# Changes to a minibinder against an Actinomycetes phosphoribosyltransferase domain protein

Target, a phosphoribosyltransferase domain-containing protein from an Actinomycetes bacterium (possibly one domain of it): MILDFLLPAPCVVCGRLPKPLCEDCETRAQISISTIGSIKVFSAGLLEGDLEQVVRSYKDKHRMALEKSLRELLRVSIEAARQLDHFDAFALPPRNPSNYRQRGFSPVERLAKNPALSSLKRVRISASRRLVDQRGLGFQQRKANLNFAFSAQPGSGNILLVDDVMTTGATLQELARCLRSAGYGVSTGCVVANRSASDLRPAKGPEFGGF

Starting binder, 67 residues: NEEKEIEKIAMKRLKLLYRLMPGNVKKEVFGIDGDGELTEEEKKKLEKFYKKFRKDVLEEYKERKKQ

Predicted starting complex, target first:
């Protein structure tokens, strides 16, 4: 079990074993850094094309083989971020009860069971008010809906933000706000995939707490 | 031996991580300009990066053994 990350996994692009990113496909996945407000966000790909379909299949059809591959992509983005700065702990968006009830699992919580986070403690984030179903909301309405939605207990240290994907950046910005209000330092987030803020699409499911 | 295997794994993961970083990311994370021969300062940054990365992989191993 010491070598769990060496276990075979399907390629996130082509689906072939045994590597989560095979040599034929590695030119399609590159680490990127985006800036949302004052947060640098590392990702292992764009939320489009093959990667978008892989993420969608994982969340909609519970394709557990994809979980290993997506976890490996998240691991890569976290490893890159940890070379830039030191972190004492990490935080995830709080679970959305409607999404969890409907889906039966939290994608971000599963992917965050991750070797690259195993030495970091987790800071728990609470939803401070009822989350509104965001299906059908536009980009600006989603940002307004998240204002002051999260809270954290007081503390200190540098916190790495972790989510499965980023679309508008609103979830990561609200995480940063609530953690900073609680006394933490926050400068960095990690996701599997990032979609351009100008690239809007209708959401089939919720945008935080696991996609 | 176990420690030697961990170092092989760390090197393999480091090579993948570095290969997946385009030049703009290498510059942001390490301050390496990317296209020419590495300066002595850039070589020292990479040495520090490798030592830190190997330490992180060893720490992952230790944390997983506690579970």
């Amino acid at each position: 079990m010491i070598l769990d990350f060496l276990l075979p996994a399907p390629c996130v692009v082509c689906g072939r074993l045994p590597k989560p990113l095979c040599e034929d496909c590695e030119t399609r996945a590159q680490i990127s850094i985006s800036t949302i407000g004052s947060i640098k966000v590392f990702s292992a790909g764009l939320l489009e094309g093959d990667l978008e379909q892989v993420v969608r299949s994982y969340k909609d059809k519970h394709r557990m083989a994809l979980e290993k591959s997506l976890r490996e992509l998240l691991r890569v983005s976290i490893e890159a971020a940890r070379q830039l700065d030191h972190f004492d702990a990490f935080a995830l968006p709080p679970r959305n009860p409607s999404n969890y009830r409907q889906r039966g699992f939290s994608p971000v919580e599963r992917l965050a069971k991750n070797p690259a986070l195993s030495s970091l403690k987790r800071v728990r984030i609470s939803a401070s008010r009822r989350l509104v179903d965001q299906r059908g909301l536009g980009f600006q309405q989603r940002k307004a809906n998240l204002n002051f939605a999260f809270s954290a207990q007081p503390g200190s240290g540098n916190i790495l933000l972790v989510d499965d994907v980023m679309t508008t950046g609103a979830t990561l910005q609200e995480l940063a706000r609530c953690l900073r209000s609680a006394g933490y330092g926050v400068s960095t987030g990690c996701v599997v995939a990032n979609r351009s803020a100008s690239d809007l699409r209708p959401a089939k499911g919720p945008e935080f707490g696991g996609f | 031996n176990e420690e030697k295997e961990i170092e092989k794994i760390a090197m393999k993961r480091l090579k993948l991580l570095y290969r997946l970083m385009p030049g703009n990311v290498k510059k942001e994370v390490f301050g390496i300009d990317g296209d020419g021969e590495l300066t002595e300062e850039e070589k020292k940054k990479l040495e520090k990066f490798y030592k830190k990365f190997r330490k992180d992989v060893l720490e992952e191993y230790k944390e997983r053994k506690k579970q």

The site spanned a target strand and its adjoining loop around I31 and I33, a helix running through R75, V76, E79, A80, R82 and Q83, and a patch from P115 to S119. The binder met it with three helices. All structures and outcomes here were computed, and none was measured in an experiment.

Every change was made to the binder's working design, the best so far, and judged against it.

## 1. E60G

E60G made the modelled interaction far weaker and was dropped. In helix 3, E60 had rested on target P115, close to the like charge of target E79. With glycine, the binder had no reliable placement. Losing that packing, or loosening the helix, may have outweighed any relief from repulsion.

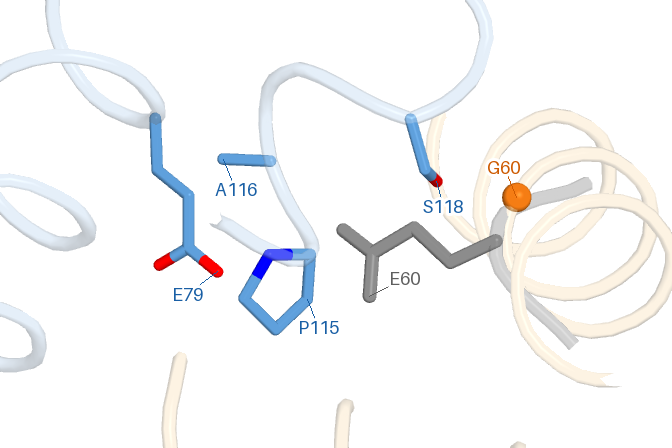
E60G laid onto the earlier pose near target E79 and P115, with the old side chain gray, the new one orange and target residues blue. In every panel, a dashed line is a polar contact in that particular model; only those that persist from model to model count as bonds in the text.

## 2. R19L and E60K

Together, R19L and E60K sharply weakened the predicted interaction, and neither was kept. Leucine could not replace the salt bridge from helix 1's R19 to target E26. Lysine at 60 might have complemented target E79, yet no dependable pose emerged, and the two effects could not be separated.

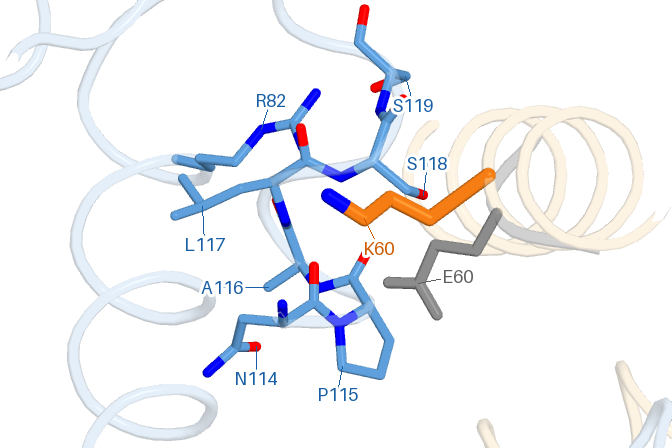
E60K laid onto the earlier pose near target R82, P115 and S118.

## 3. E60F

With E60F, the modelled interaction was much weaker, so the working design stood. A ring could in principle pack on target P115 as glutamate had, but the binder's position became uncertain. Since glycine had also fared badly, lost bulk alone seemed an insufficient explanation.

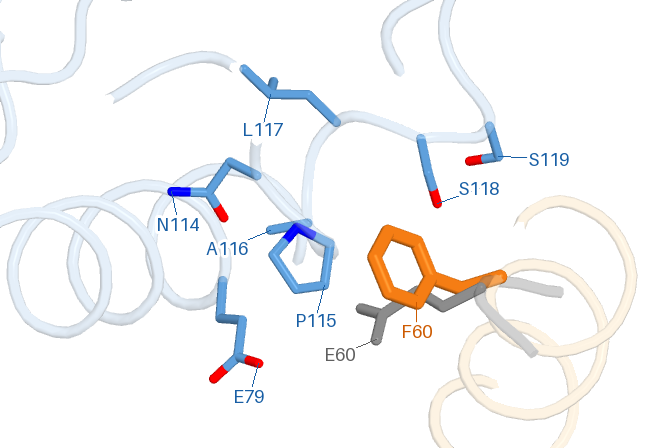
E60F laid onto the earlier pose near target E79, P115 and S119.

## 4. P22Q

P22Q was set aside after a large drop in predicted binding. P22, in the loop after helix 1, had only grazed target Q30 and I31, yet the variant found no convincing pose. Proline's rigid backbone may have positioned the neighbouring binder residues L20 and M21.

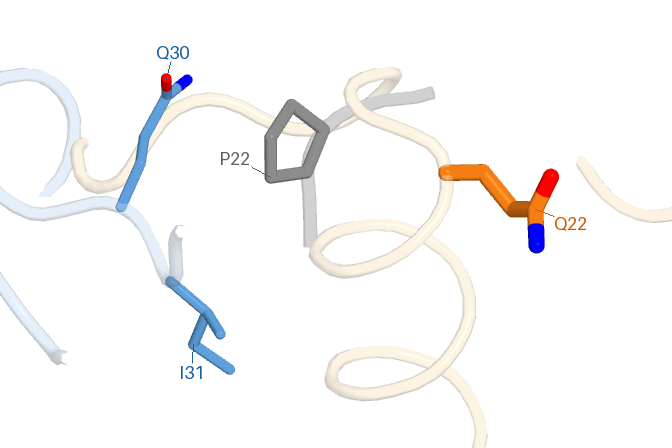
P22Q laid onto the earlier pose beside target Q30 and I31.

## 5. I6F

The modelled interaction weakened greatly with I6F, which was discarded. I6, early in helix 1, had no lasting contact with the target, so the contacts did not explain why the phenylalanine variant could not be placed reliably.

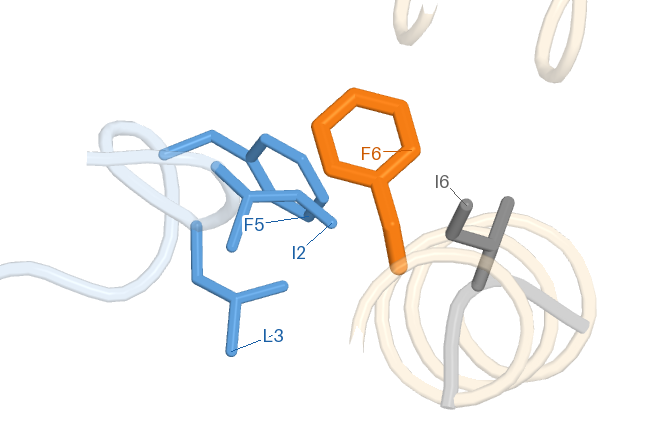
I6F laid onto the earlier pose near target I2, L3 and F5.

## 6. E60N and E63D

Pairing E60N with E63D left the predicted interaction far weaker, and both were dropped. These helix 3 glutamates had lain against target P115 and against S118 and S119, respectively. No trustworthy pose remained, perhaps because the replacements were shorter and less favorable in a helix.

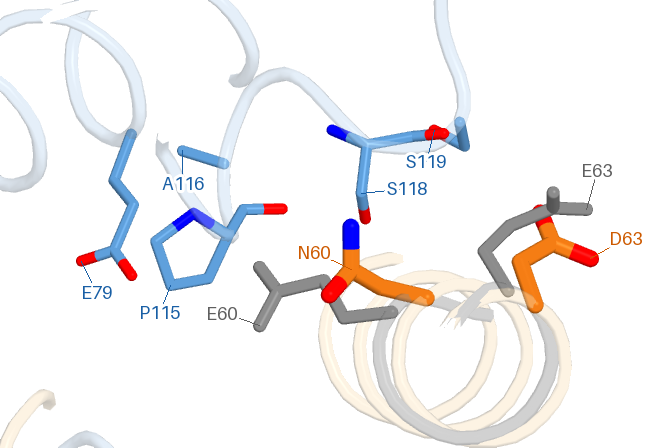
E60N and E63D laid onto the earlier pose near target P115, S118 and S119.

## 7. L17A

L17A weakened the modelled interaction severely and was not retained. From helix 1, L17 had pressed against target E79 and A80. Alanine probably left that surface underfilled, and the binder lost its well-defined position.

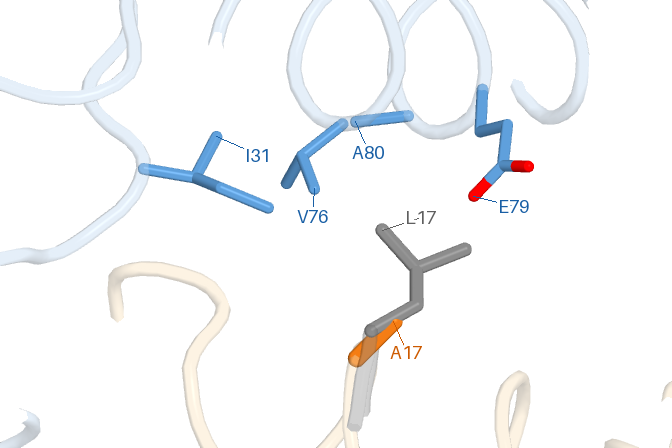
L17A laid onto the earlier pose near target I31, V76, E79 and A80.

## 8. L16E and F49A

Combining L16E and F49A made the modelled interaction far stronger, and this became the working design. In helix 1, L16 had brushed target E26, while E16 made no steady contact. In helix 3, F49 had packed on target Q83, which A49 hardly reached.

Meanwhile, binder L17 gained packing on target I31, and binder L20 on target A29. Removing bulk may have let the binder settle better, though this design could not assign the gain to either change.

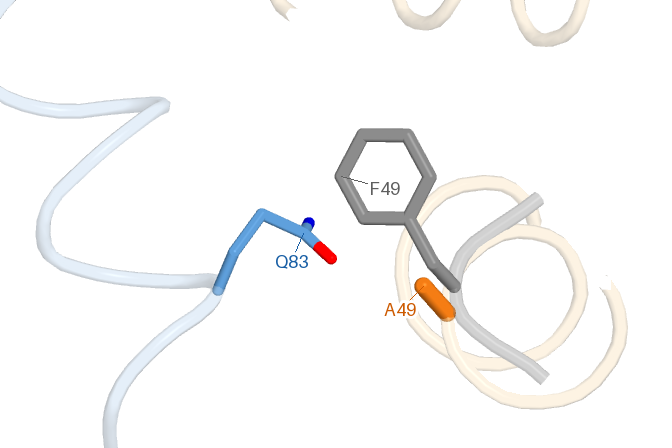
F49A beside target Q83.

## 9. L17F and E60D

Predicted binding fell steeply with L17F and E60D, so neither went forward. L17 had fitted among target I31, V76, E79 and A80, and E60 still lay on target P115. The ring may have crowded the first site, or aspartate fallen short of the second; with no reliable pose, the cause stayed open.

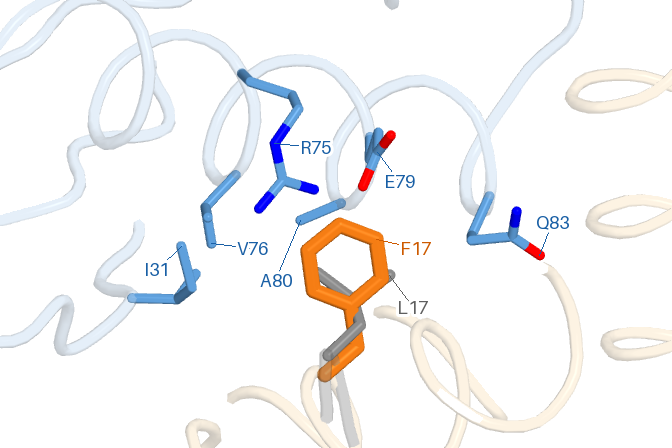
L17F among target I31, V76, E79 and A80.

## 10. D56N

D56N strengthened the modelled interaction and joined the working design. It gave up a salt bridge from helix 3 to target R82, leaving asparagine only lightly touching R82 and Q83.

Elsewhere, binder E16 formed a salt bridge with target R75, the backbone of binder A49 hydrogen-bonded to target Q83, and binder K52 bonded to Q83's backbone. The neutral amide apparently allowed an arrangement worth more than the lost ion pair.

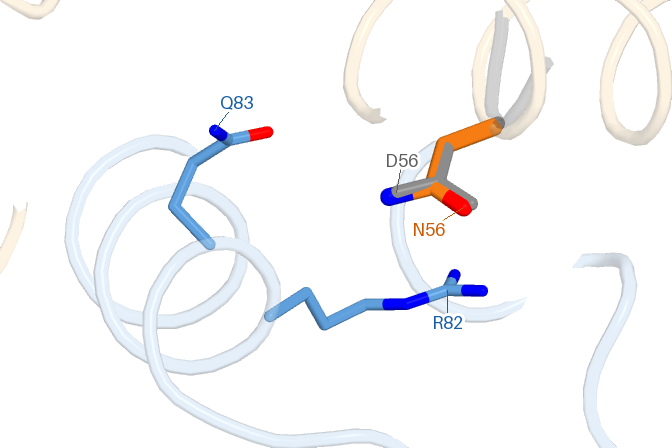
D56N beside target R82 and Q83.

## 11. E16L

Reverting with E16L left the modelled interaction about the same, and E16 stayed. Its salt bridge to target R75 gave way to faint contact with R75 and V76. Binder R13 gained packing on R75, while the backbones of binder A49 and F53 lost their hydrogen bonds to target Q83.

The salt bridge thus looked dispensable. This also suggested that F49A had driven the gain in design 8, although N56 was now present too.

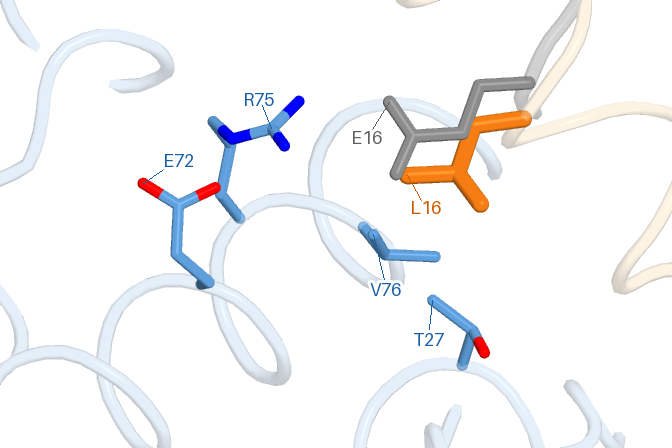
E16L near target R75 and V76.

## 12. F53M and E63A

F53M with E63A gave a stronger predicted interaction, and both were carried forward. In helix 3, methionine kept F53's packing on target E79 but not its packing on, or backbone hydrogen bond to, target Q83. Alanine still lay against target S118 and S119, so a long acidic side chain was unnecessary there.

Binder N56 now packed on and hydrogen-bonded to target R82, although binder E16 came near the like charge of target E79. Slimmer side chains may have seated the helix better, but neither change was tested alone.

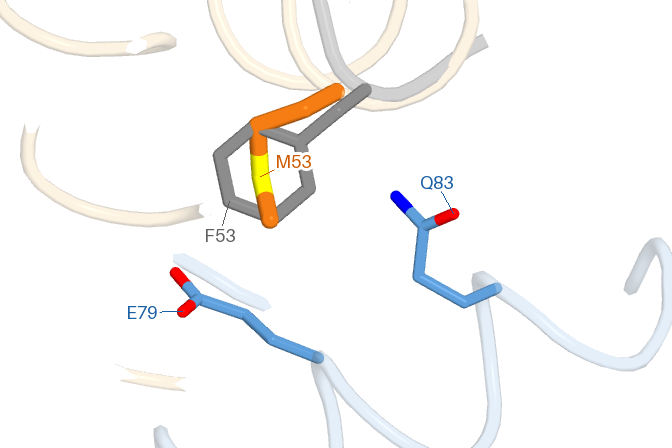
F53M beside target E79 and Q83.

## 13. V25S and E28Q

The modelled interaction became much weaker with V25S and E28Q, and the pair was rejected. In helix 2, V25 had packed on target I31 and I33; serine instead hydrogen-bonded to I31's backbone. Glutamine retained E28's contact with I33 but lost the salt bridge to target K40. Binder L17 also came off target V76 and E79. The new hydrogen bond seemed a poor exchange for nonpolar packing and charge pairing.

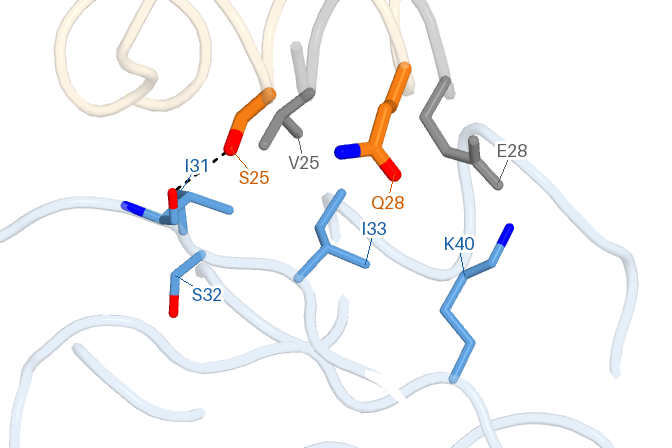
V25S and E28Q near target I31, I33 and K40.

## 14. E28D and A49K

E28D plus A49K weakened the predicted interaction, leaving the working design unchanged. Aspartate kept the charge but lost the bridge to target K40 and only skimmed target I33 and L84, suggesting that reach mattered.

K49 packed on target Q83 and bonded to its backbone, while binder K52 lost its own bond there, perhaps through competition. Binder N56 stopped packing on target R82, though binder L20 regained target A29. Either change could have caused the decline.

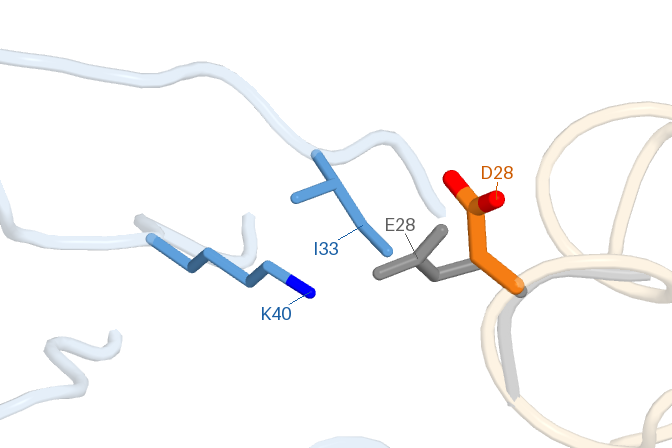
E28D near target I33 and K40.

## 15. P22V

P22V brought a large loss in modelled binding and was dropped. Proline's contact with target Q30 and I31 had again been slight, yet valine, like glutamine, left no dependable pose. That both a polar and a nonpolar replacement did so pointed to loop shape.

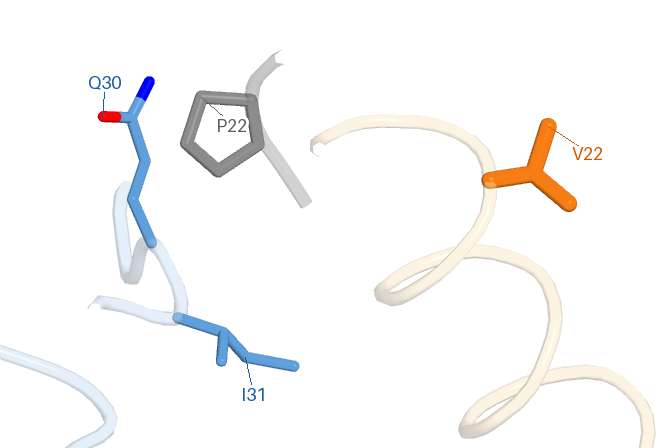
P22V laid onto the earlier pose beside target Q30 and I31.

## 16. L20N and K27L

With L20N and K27L, the predicted interaction was far weaker, and neither was adopted. At the end of helix 1, L20 had packed on target I31 and V76 and made a backbone-to-backbone hydrogen bond with I31. Asparagine held none of these contacts. Binder L17 also left target V76, and binder N56 stopped packing on target R82. Position 27, in helix 2, had no steady contact before or after, making L20N the likelier cause.

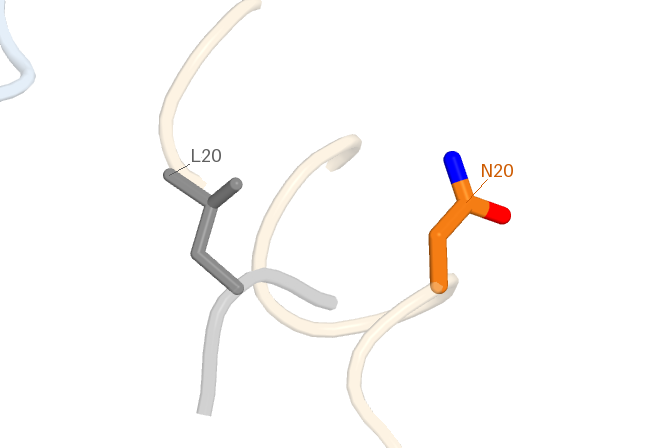
L20N with the old binder laid onto the new pose, with no target residue close enough to be drawn.

## 17. V29P

V29P greatly weakened the modelled interaction and was discarded. V29 had packed on target F42 and Q83, whereas the variant had no reliable placement. Proline lacks the backbone NH used in helical hydrogen bonding and may have distorted helix 2.

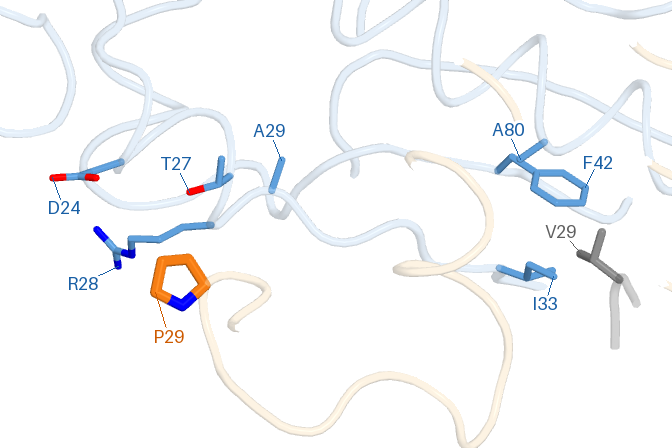
V29P laid onto the earlier pose near target I33, F42 and A80.

## 18. L17A and K52S

L17A and K52S together made the predicted interaction much weaker, and neither was kept. L17's packing on target V76, E79 and A80 shrank to a light touch on V76. Serine barely reached target Q83, losing K52's packing and hydrogen bond.

Binder R13 gained packing on target R75, but binder L20 and V29 lost theirs on target I31 and F42, respectively. Since L17A had been damaging alone, the cost of K52S remained unclear.

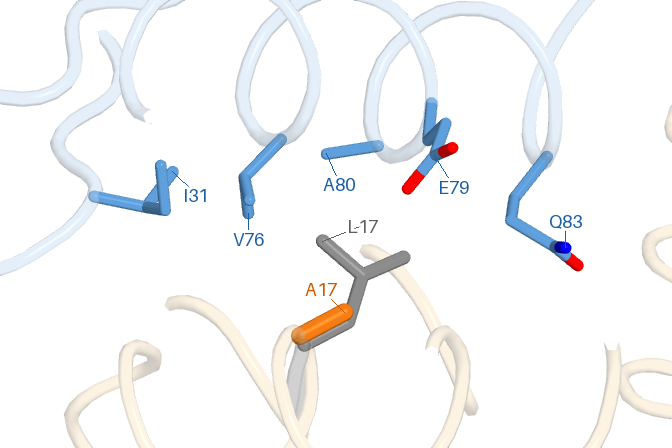
L17A near target V76, E79 and A80.

## What this target wants from a binder

The best design was design 12, carrying L16E, F49A, F53M, D56N and E63A. Its interface was confidently modelled, and its predicted interaction was far stronger than the start's.

Final binder: NEEKEIEKIAMKRLKELYRLMPGNVKKEVFGIDGDGELTEEEKKKLEKAYKKMRKNVLEEYKARKKQ

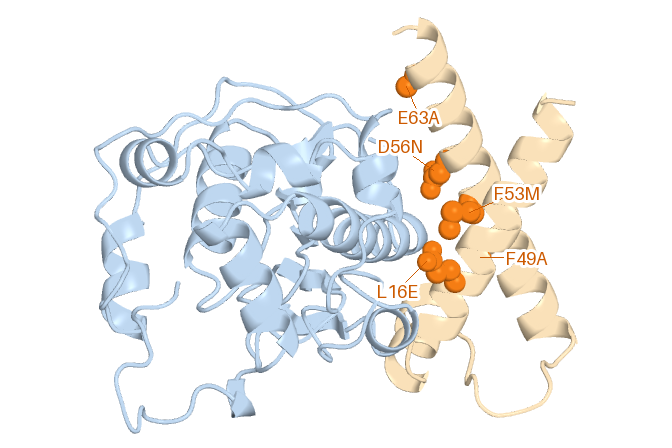
The final complex, with the target pale blue, the binder pale orange and side chains that differ from the start as orange spheres.

The predictions favored nonpolar binder side chains over target I31, I33, F42, V76 and A80: leucine at 17 and 20 and valine at 25 and 29, with M21 alongside. L17 had direct support from an alanine replacement, while the evidence for L20 and V25 came from paired changes. Binder E28 appeared to need both length and charge to bridge to target K40.

Along target E79, R82 and Q83, the predictions favored a slimmer helix 3 face, with alanine at 49, methionine at 53 and neutral asparagine at 56, beside the retained K52. Of these, only D56N was tested alone. Binder position 63 accepted alanine, and position 16 took glutamate or leucine about equally.

The predictions argued against replacing binder P22, putting proline at 29 or phenylalanine at 6, and shrinking the nonpolar contacts or making them polar. They also favored keeping binder E60 against target P115: despite its like charge with target E79, every design that replaced it was predicted to bind far more weakly.